A nanobody against a dual specificity protein phosphatase

The target is a dual specificity protein phosphatase from Cyprinodontoidei, or possibly one domain of it.

Target sequence: MPRGLGSMASPEVQAGSYETPTASELHRLMWTKKGGNNRMDEVYPRIYIGDMYAAKDKRTLQAHHITHVLNAADGKYNVNTGPSFYRDTAITYYGVEAFDMPSFDLSPFFRPAANFIKNALSLPTGKVFVHCAMGLSRSSTLVLAYLMIHENMTLVDAIKAVSANRNVSPNEGFLEQLRRLDTKLHCH

Starting nanobody: QWQLVESGGGLVQAGGSLRLSCTASGFTFRLLHMAWYRQTAGNEREWVAFITRSGGTDYAKSVKGRFTISRDNAKNTVYLQMNSLKPEDTAVYYCATNVFDPSLGWYRRYWGQGTPVTVSS

Predicted starting complex, target first:
């Protein structure tokens, strides 16, 4: 069996010729429907992506043992929760006030959000729920950035991992920002 | 409601050319990414070409440089221009699209009925 059985079949390290895919190639990769569309889905061990309805459903978050919430749509004109919404829980909250449009620059938040996720997962019981309004664009972009930064995945491998479990669709601007990150990390 | 109809298939000699068309109806075509696939007997459908709603393209290695996908949003039509055809291009060609369904929160895949292409030696 090709899962951690002393022989990893994954080609994470490509023989000196990896190039960041074009936007068209990325659109095609995410275009295949293999993932879920639940209010929240586990897309990587102990990392969940979901929508605002799951974010506000504390009973469901507690049933999944979520310890950390990253709100990629923080703010009163977005999904207005915050630390006070979760104060009656043990959930650790981090908010990013991002807007789902191609002109919004999400990239300054890539490392802070990725560090929040990494810190959550450093705890043996840590589970992180990353959401926006629909769980398709802003939240998936931040999770992809985490996988690239802290799991050393190429953008292609990160997209394949997430898309296998949840249908996601970062907007065109976010895809370009992820492409720039990919080039910086893997194509020096 | 959503419907994709391919046309333009037929018999052609190796080295020849053929142009496939796929007309979409029932939704807003300009917002769709479109793709061509092909299928030989006993095999899964194989991706051939892809075009984004803004016109960016991508091709399978086996057809790059020989096939060109294009779109005409005024006619709700995507095309596959196939040049330098080889016998191994013989297949049933399908167009496909995914349409996001906000009520389901996911994409639904639609296929045409297919148009057969035979490339003879």
């Amino acid at each position: 069996m090709p899962r951690g059985l002393g022989s990893m079949a994954s080609p994470e390290v490509q023989a000196g010729s990896y190039e960041t895919p074009t936007a068209s190639e990325l659109h095609r990769l995410m275009w295949t429907k293999k993932g879920g569309n639940n209010r929240m889905d586990e897309v990587y061990p102990r990392i969940y992506i979901g929508d605002m309805y799951a974010a506000k459903d504390k009973r469901t978050l507690q049933a999944h043992h979520i310890t950390h919430v990253l709100n990629a749509a923080d703010g009163k004109y977005n999904v207005n929760t915050g630390p006070s919404f979760y104060r009656d829980t043990a959930i650790t909250y981090y908010g990013v006030e991002a807007f789902d449009m191609p002109s919004f620059d999400l990239s300054p938040f890539f490392r802070p959000a990725a560090n929040f996720i990494k810190n959550a997962l450093s705890l043996p019981t840590g589970k992180v729920f990353v959401h926006c309004a629909m769980g398709l664009s802003r939240s998936s972009t931040l999770v992809l950035a985490y996988l690239m930064i802290h799991e050393n995945m190429t953008l292609v491998d990160a997209i394949k991992a997430v898309s296998a479990n949840r249908n996601v669709s970062p907007n065109e601007g976010f895809l370009e920002q992820l492409r720039r990150l990919d080039t910086k990390l893997h194509c020096h | 409601q959503w419907q994709l109809v391919e046309s333009g298939g037929g018999l052609v000699q190796a080295g020849g050319s053929l142009r496939l068309s796929c007309t979409a109806s029932g939704f807003t075509f300009r917002l769709l990414h479109m793709a061509w696939y092909r299928q030989t007997a006993g095999n899964e459908r194989e991706w051939v070409a892809f075009i984004t709603r803004s016109g960016g393209t991508d091709y399978a290695k086996s057809v790059k440089g020989r096939f060109t996908i294009s779109r005409d949003n005024a006619k709700n039509t995507v095309y596959l221009q196939m040049n330098s055809l080889k016998p191994e291009d013989t297949a049933v060609y399908y167009c496909a699209t995914n349409v996001f369904d906000p009520s389901l929160g996911w994409y639904r895949r639609y296929w045409g009925q297919g148009t057969p292409v035979t490339v003879s030696s």

The starting design sits on the target helix that bears His27, Arg28 and Trp31 (numbering is sequential along each chain, without an antibody scheme). Binder Phe50 lies against all three, while binder His33, Ala35, Asn98 and Arg109 also gather around the tryptophan. Salt bridges join binder Asp58 to target Arg28 and binder Arg53 to target Glu172.

Both the structures and the effects of swaps on binding are computed, not measured. Each mutant is made from, and compared with, the best design so far, called the parent sequence.

1. If His33Phe is introduced, the predicted verdict is impaired binding. Either ring rests against target His27 and Trp31, so the contacts do not explain the loss, though histidine's polarity may suit this spot better.

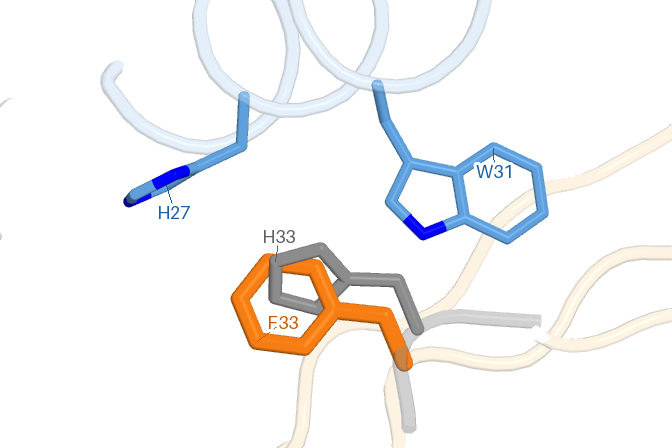
His33Phe beside target His27 and Trp31, with the old side chain gray, the new one orange and target residues blue. Dashes in these pictures mark polar contacts in a single prediction; the text follows the consensus of the predictions, so the two can differ.

2. With Arg109Trp installed, the nanobody is expected to prove an inferior binder. The arginine in CDR3 lies against target Trp31, whereas the mutant cannot be placed reliably. A rigid indole may be a poor substitute for a flexible, charged chain.

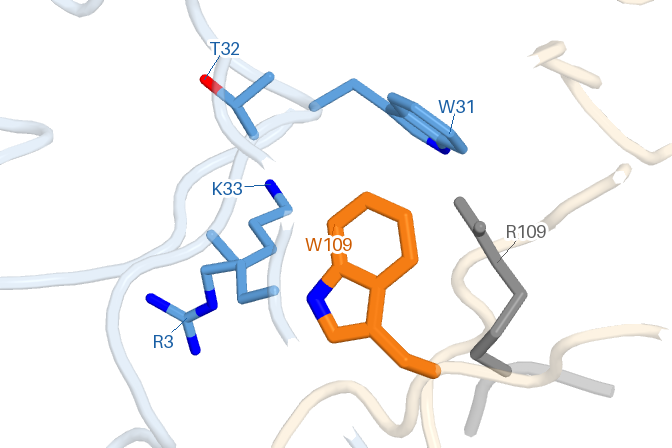
Arg109Trp with target Arg3, Trp31, Thr32 and Lys33.

3. Introduce Phe50Met and the result is a steep decline in predicted binding. Phenylalanine in CDR2 spans target His27, Arg28 and Trp31, and with methionine no dependable binding mode emerges. The flat ring probably supplies a fit that hydrophobicity alone cannot.

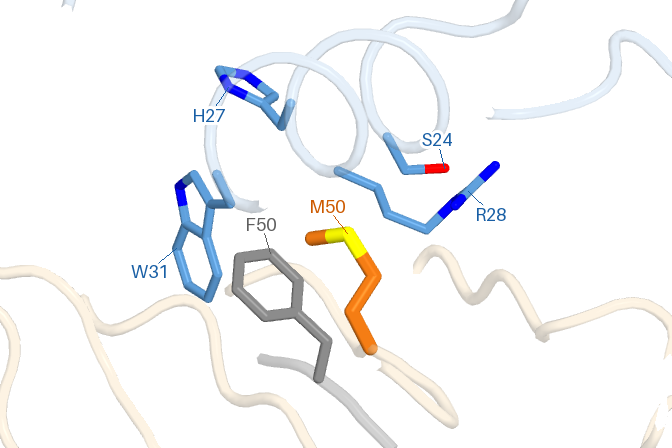
Phe50Met with target Ser24, His27, Arg28 and Trp31.

4. Carrying Asn98Phe, the binder is predicted to attach far less firmly. Asparagine touches target Trp31 and hydrogen-bonds to its backbone. A phenyl group cannot make that bond, which may be why the mutant's position is uncertain.

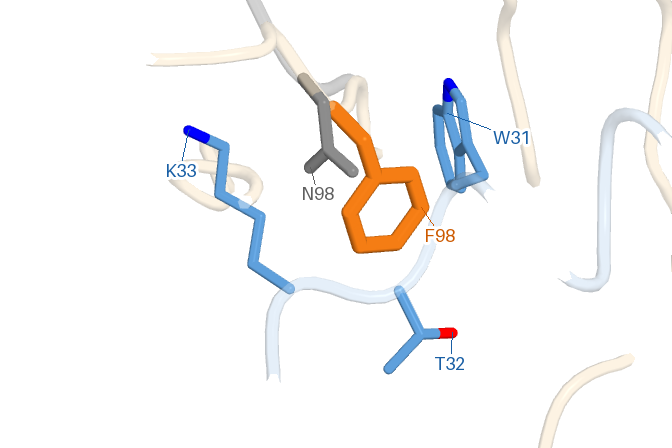
Asn98Phe laid onto the parent's pose, with target Trp31, Thr32 and Lys33.

5. If Met34Tyr/Phe50Asp/Thr57Trp/Trp106Tyr is introduced, the computed verdict is severe impairment. In the parent sequence, Phe50 covers the helix and Thr57 makes a backbone hydrogen bond to target Ser24, while the other two only graze the target. The mutant has no clear placement. Losing the ring at position 50 is a plausible cause, but the four effects cannot be separated.

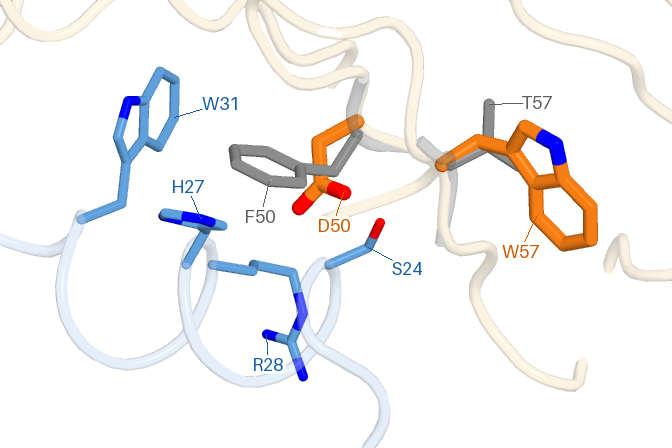
Phe50Asp and Thr57Trp laid onto the parent's pose, with target Ser24, His27, Arg28 and Trp31.

6. With Thr28Lys/Arg30Ser/Phe100Tyr/Leu104Tyr installed, the nanobody is modelled as a far inferior binder. Of the replaced residues only Leu104 has a steady contact, a backbone hydrogen bond to target Asn37. So sparse a footprint does little to explain why no convincing complex emerges.

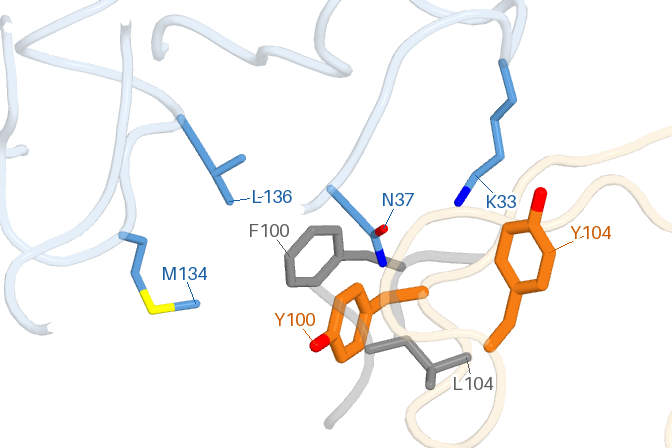
Leu104Tyr and Phe100Tyr laid onto the parent's pose, with target Lys33, Asn37, Met134 and Leu136.

7. Introduce Leu32Ile/Arg53Lys/Trp106Gly/Tyr107Leu and what you get is an improvement in predicted binding. Leu107 settles against target Asn167, where tyrosine had no lasting contact, while binder positions 32 and 106 remain peripheral. The salt bridge to target Glu172 disappears, as does the bond from binder Leu104 to target Asn37. A better-seated CDR3 may outweigh these losses, though no single swap can take the credit. This mutant becomes the parent sequence.

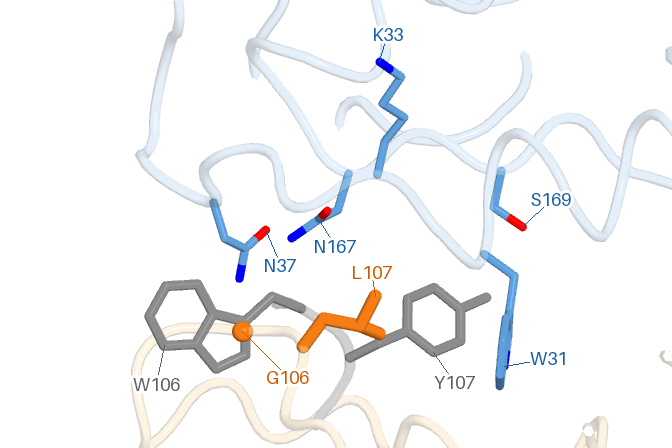
Trp106Gly and Tyr107Leu with target Trp31, Lys33, Asn37, Asn167 and Ser169.

8. Carrying Phe100Pro, the binder is expected to hold less firmly. Phenylalanine leans on target Asn37, whereas proline meets target Leu136 in a shifted pose. New contacts form elsewhere, but binder Asn98 loses its bond to the backbone of target Trp31. Proline may constrain the loop unfavorably.

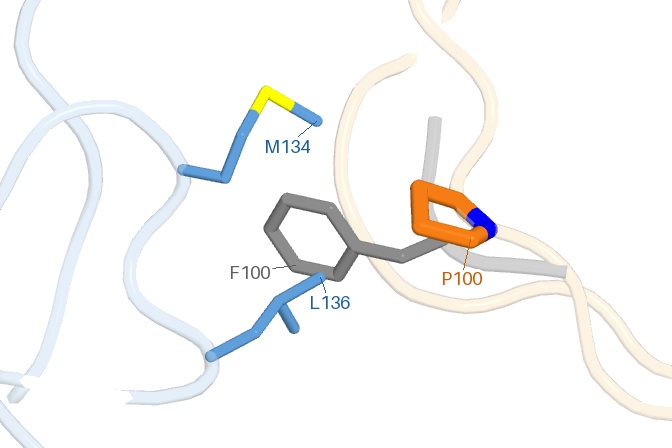
Phe100Pro with target Met134 and Leu136, the parent laid onto the mutant's pose.

9. If Asn98Arg is introduced, the predicted verdict is a large improvement. Arginine still lies against target Trp31, but exchanges the hydrogen bond to that residue for bonds to the backbones of target Met30 and Val168. Its reach and multiple donors appear to tie the helix and a neighboring loop to one binder residue. The pose shifts, bringing binder Trp47, Asp58 and Phe100 against target Thr32, Arg28 and Met134 respectively, while binder Thr57 releases target Ser24. The swap is carried forward.

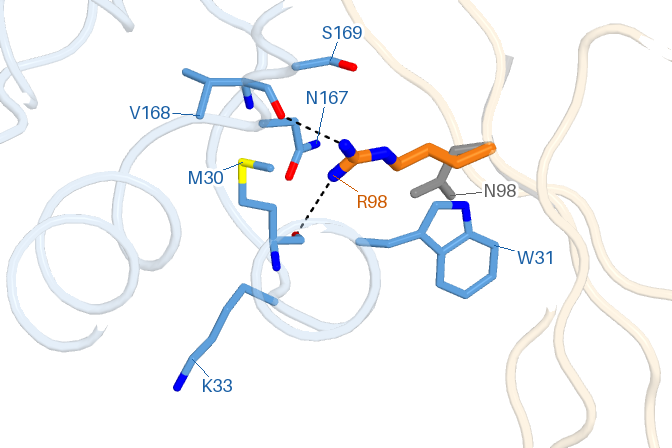
Asn98Arg with target Met30, Trp31, Lys33 and Asn167 to Ser169, the parent laid onto the mutant's pose.

10. With Ala35Asp/Phe50Asp/Arg98Tyr/Phe100Val installed, the nanobody is predicted to be a much poorer binder. Three residues touching target Trp31 change, along with the ring covering target Met134 and Leu136, and no trustworthy pose remains. Burying carboxylates and losing arginine's hydrogen bonds could both contribute.

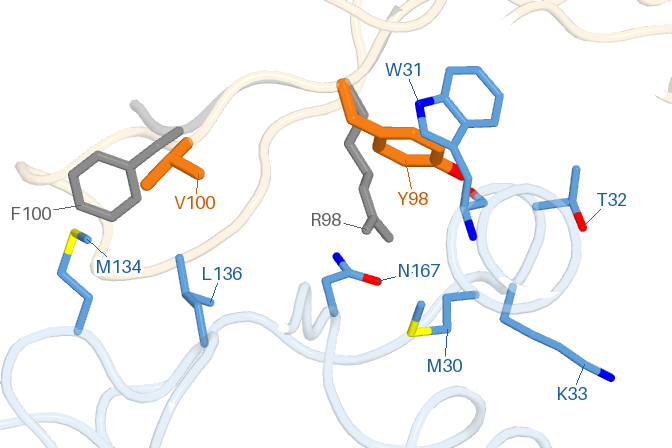
Arg98Tyr and Phe100Val laid onto the parent's pose, with target Met30 to Lys33, Met134, Leu136 and Asn167.

11. Introduce Phe50Trp and computed binding falls sharply. The side chain stays aromatic, yet the fit against target His27, Arg28 and Trp31 gives way to an uncertain placement. Taken with the methionine result, this suggests a site selective for phenylalanine's size and shape.

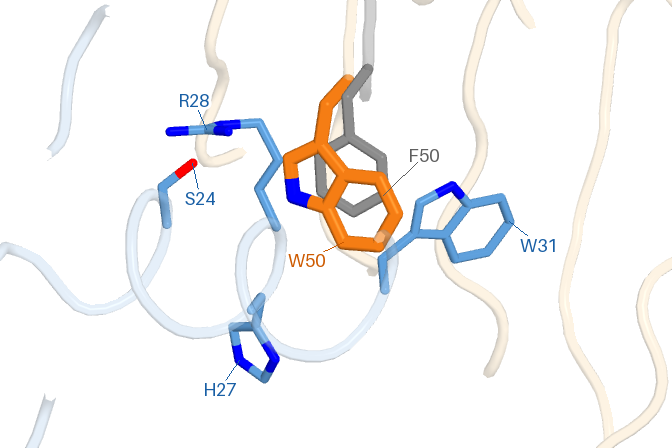
Phe50Trp with target Ser24, His27, Arg28 and Trp31.

12. Carrying Gly56Ser, the binder is modelled as attaching far less firmly. Both residues merely brush target Ser24, although binder Arg109 loses its bond to the backbone of target Lys33. Local contacts do not explain so large an effect; CDR2 may need a backbone conformation that favors glycine.

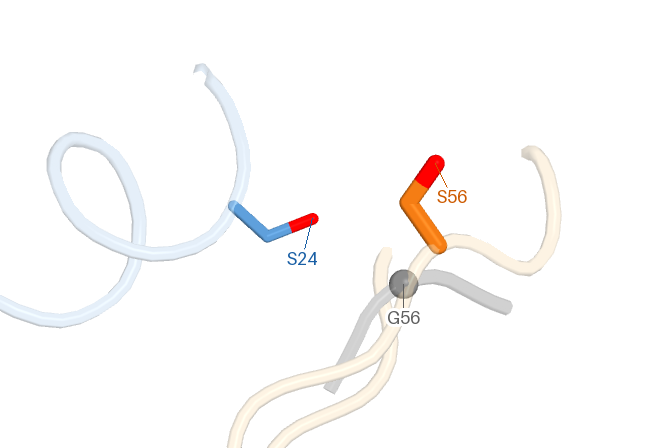
Gly56Ser beside target Ser24.

13. If Arg109Asn is introduced, the expected verdict is severe impairment. In the parent sequence, Arg109 rests on target Trp31 and bonds to the backbones of target Trp31 and Lys33. Asparagine, presumably too short, keeps no steady contact. Binder Arg98 takes over those bonds but gives up the one to target Val168.

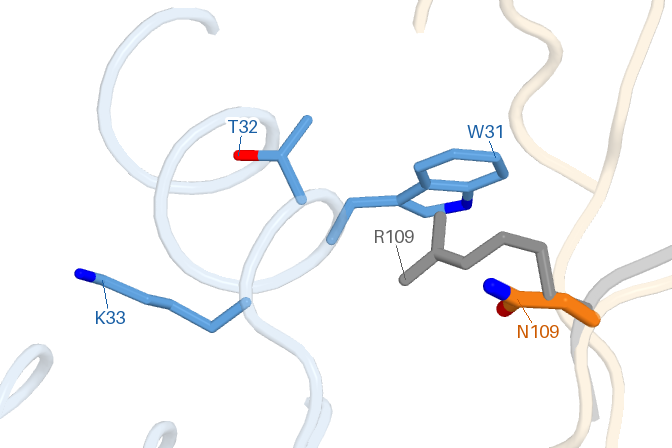
Arg109Asn with target Trp31, Thr32 and Lys33.

14. With Gly106Gln installed, the nanobody is computed to be an inferior binder. Glycine hardly meets target Asn37, whereas glutamine presses against it and bonds to its backbone. Binder Arg109, however, loses its bond to target Lys33, so the local gain may come at the expense of the rest of CDR3.

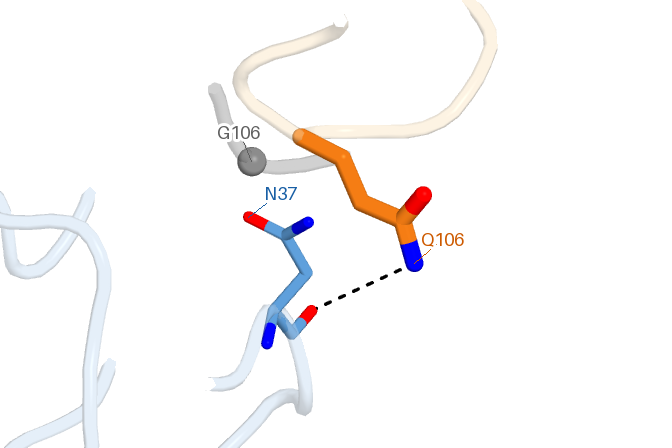
Gly106Gln beside target Asn37.

15. Introduce Leu107Glu and what follows is a large decline in predicted binding. Leucine nestles against target Leu136, Asn167 and Val168, with backbone hydrogen bonds to target Asn37 and Asn167. Glutamate only skims the two asparagines, and binder Arg98 loses its bond to target Val168. A charge seems ill suited to this partly hydrophobic patch.

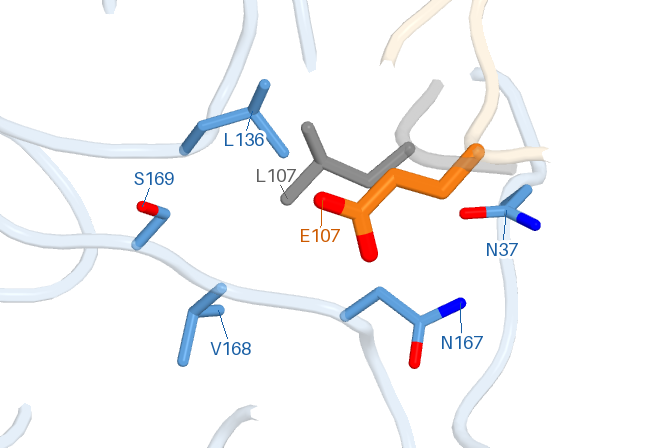
Leu107Glu with target Asn37, Leu136, Asn167, Val168 and Ser169.

16. Carrying His33Asp, the binder is predicted to attach more firmly. Aspartate keeps the contact with target Trp31 and adds a hydrogen bond to target His27, which the phenylalanine tried earlier could not offer. Binder Ser54 also gains a bond to target Glu172. These polar gains apparently outweigh the packing that binder Thr52 and Arg109 lose on target Ser24 and Trp31. The swap joins the parent sequence.

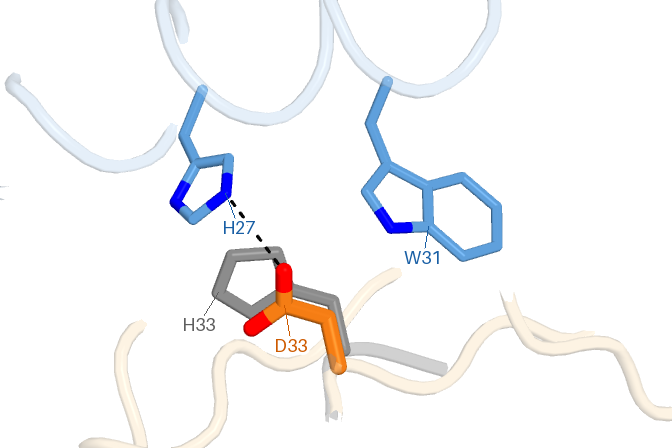
His33Asp with target His27 and Trp31.

17. If Arg98Thr is introduced, the modelled verdict is a major loss of binding. The mutant finds no reliable orientation, probably because threonine cannot span the backbones of target Met30 and Val168 as arginine does.

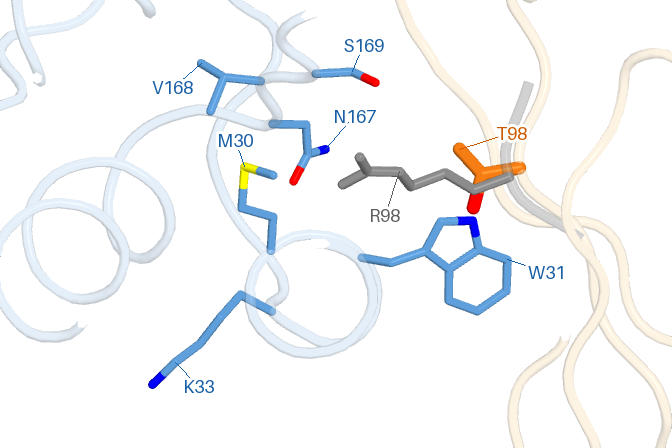
Arg98Thr laid onto the parent's pose, with target Met30, Trp31, Lys33 and Asn167 to Ser169.

18. With Lys53Arg installed, the nanobody is expected to prove a roughly equivalent binder. Either side chain makes only glancing contact with target Glu172, so restoring arginine does not restore the original salt bridge. The parent sequence keeps lysine.

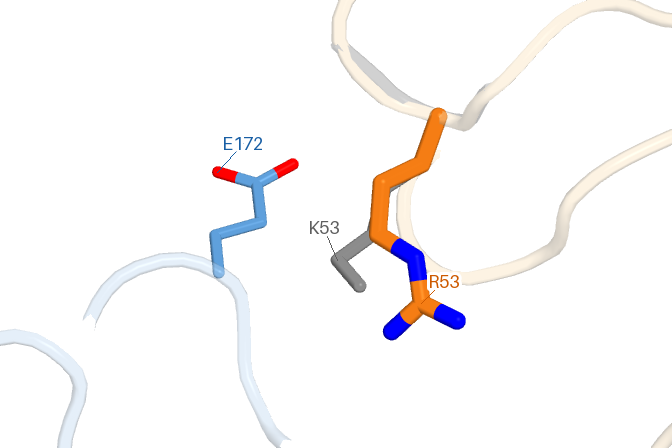
Lys53Arg beside target Glu172.

The best design overall is mutant 16, which carries Leu32Ile/His33Asp/Arg53Lys/Asn98Arg/Trp106Gly/Tyr107Leu. It is predicted to bind far better than the starting nanobody, with a confidently modelled interface.

Final sequence: QWQLVESGGGLVQAGGSLRLSCTASGFTFRLIDMAWYRQTAGNEREWVAFITKSGGTDYAKSVKGRFTISRDNAKNTVYLQMNSLKPEDTAVYYCATRVFDPSLGGLRRYWGQGTPVTVSS

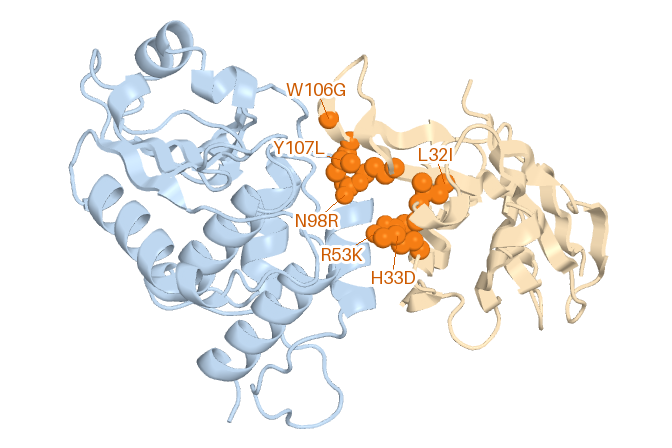
The whole final complex, with the target pale blue, the binder pale orange and side chains that differ from the start as orange spheres.

The predictions favor a binder that surrounds target Trp31 and grips the nearby backbone. On the helix, they favor phenylalanine at binder position 50 and aspartate at 33, the latter hydrogen-bonding to target His27. Binder Ala35, Tyr37, Trp47 and Asp58 add to this face, although none is tested alone. Long hydrogen-bond donors are preferred at binder positions 98 and 109, where one arginine reaches the backbone of target Met30 and Val168 and the other that of target Trp31 and Lys33. Hydrophobic side chains, Phe100 and Leu107, cover the target loops around Met134, Leu136 and Val168. Glycine is favored at binder positions 56 and 106, while 53 accepts lysine or arginine.

The same predictions argue against reshaping the ring at binder position 50, replacing either backbone-binding arginine with a short or aromatic residue, placing proline at 100 or a negative charge at 107, and adding peripheral contacts at the cost of the bonds around target Trp31.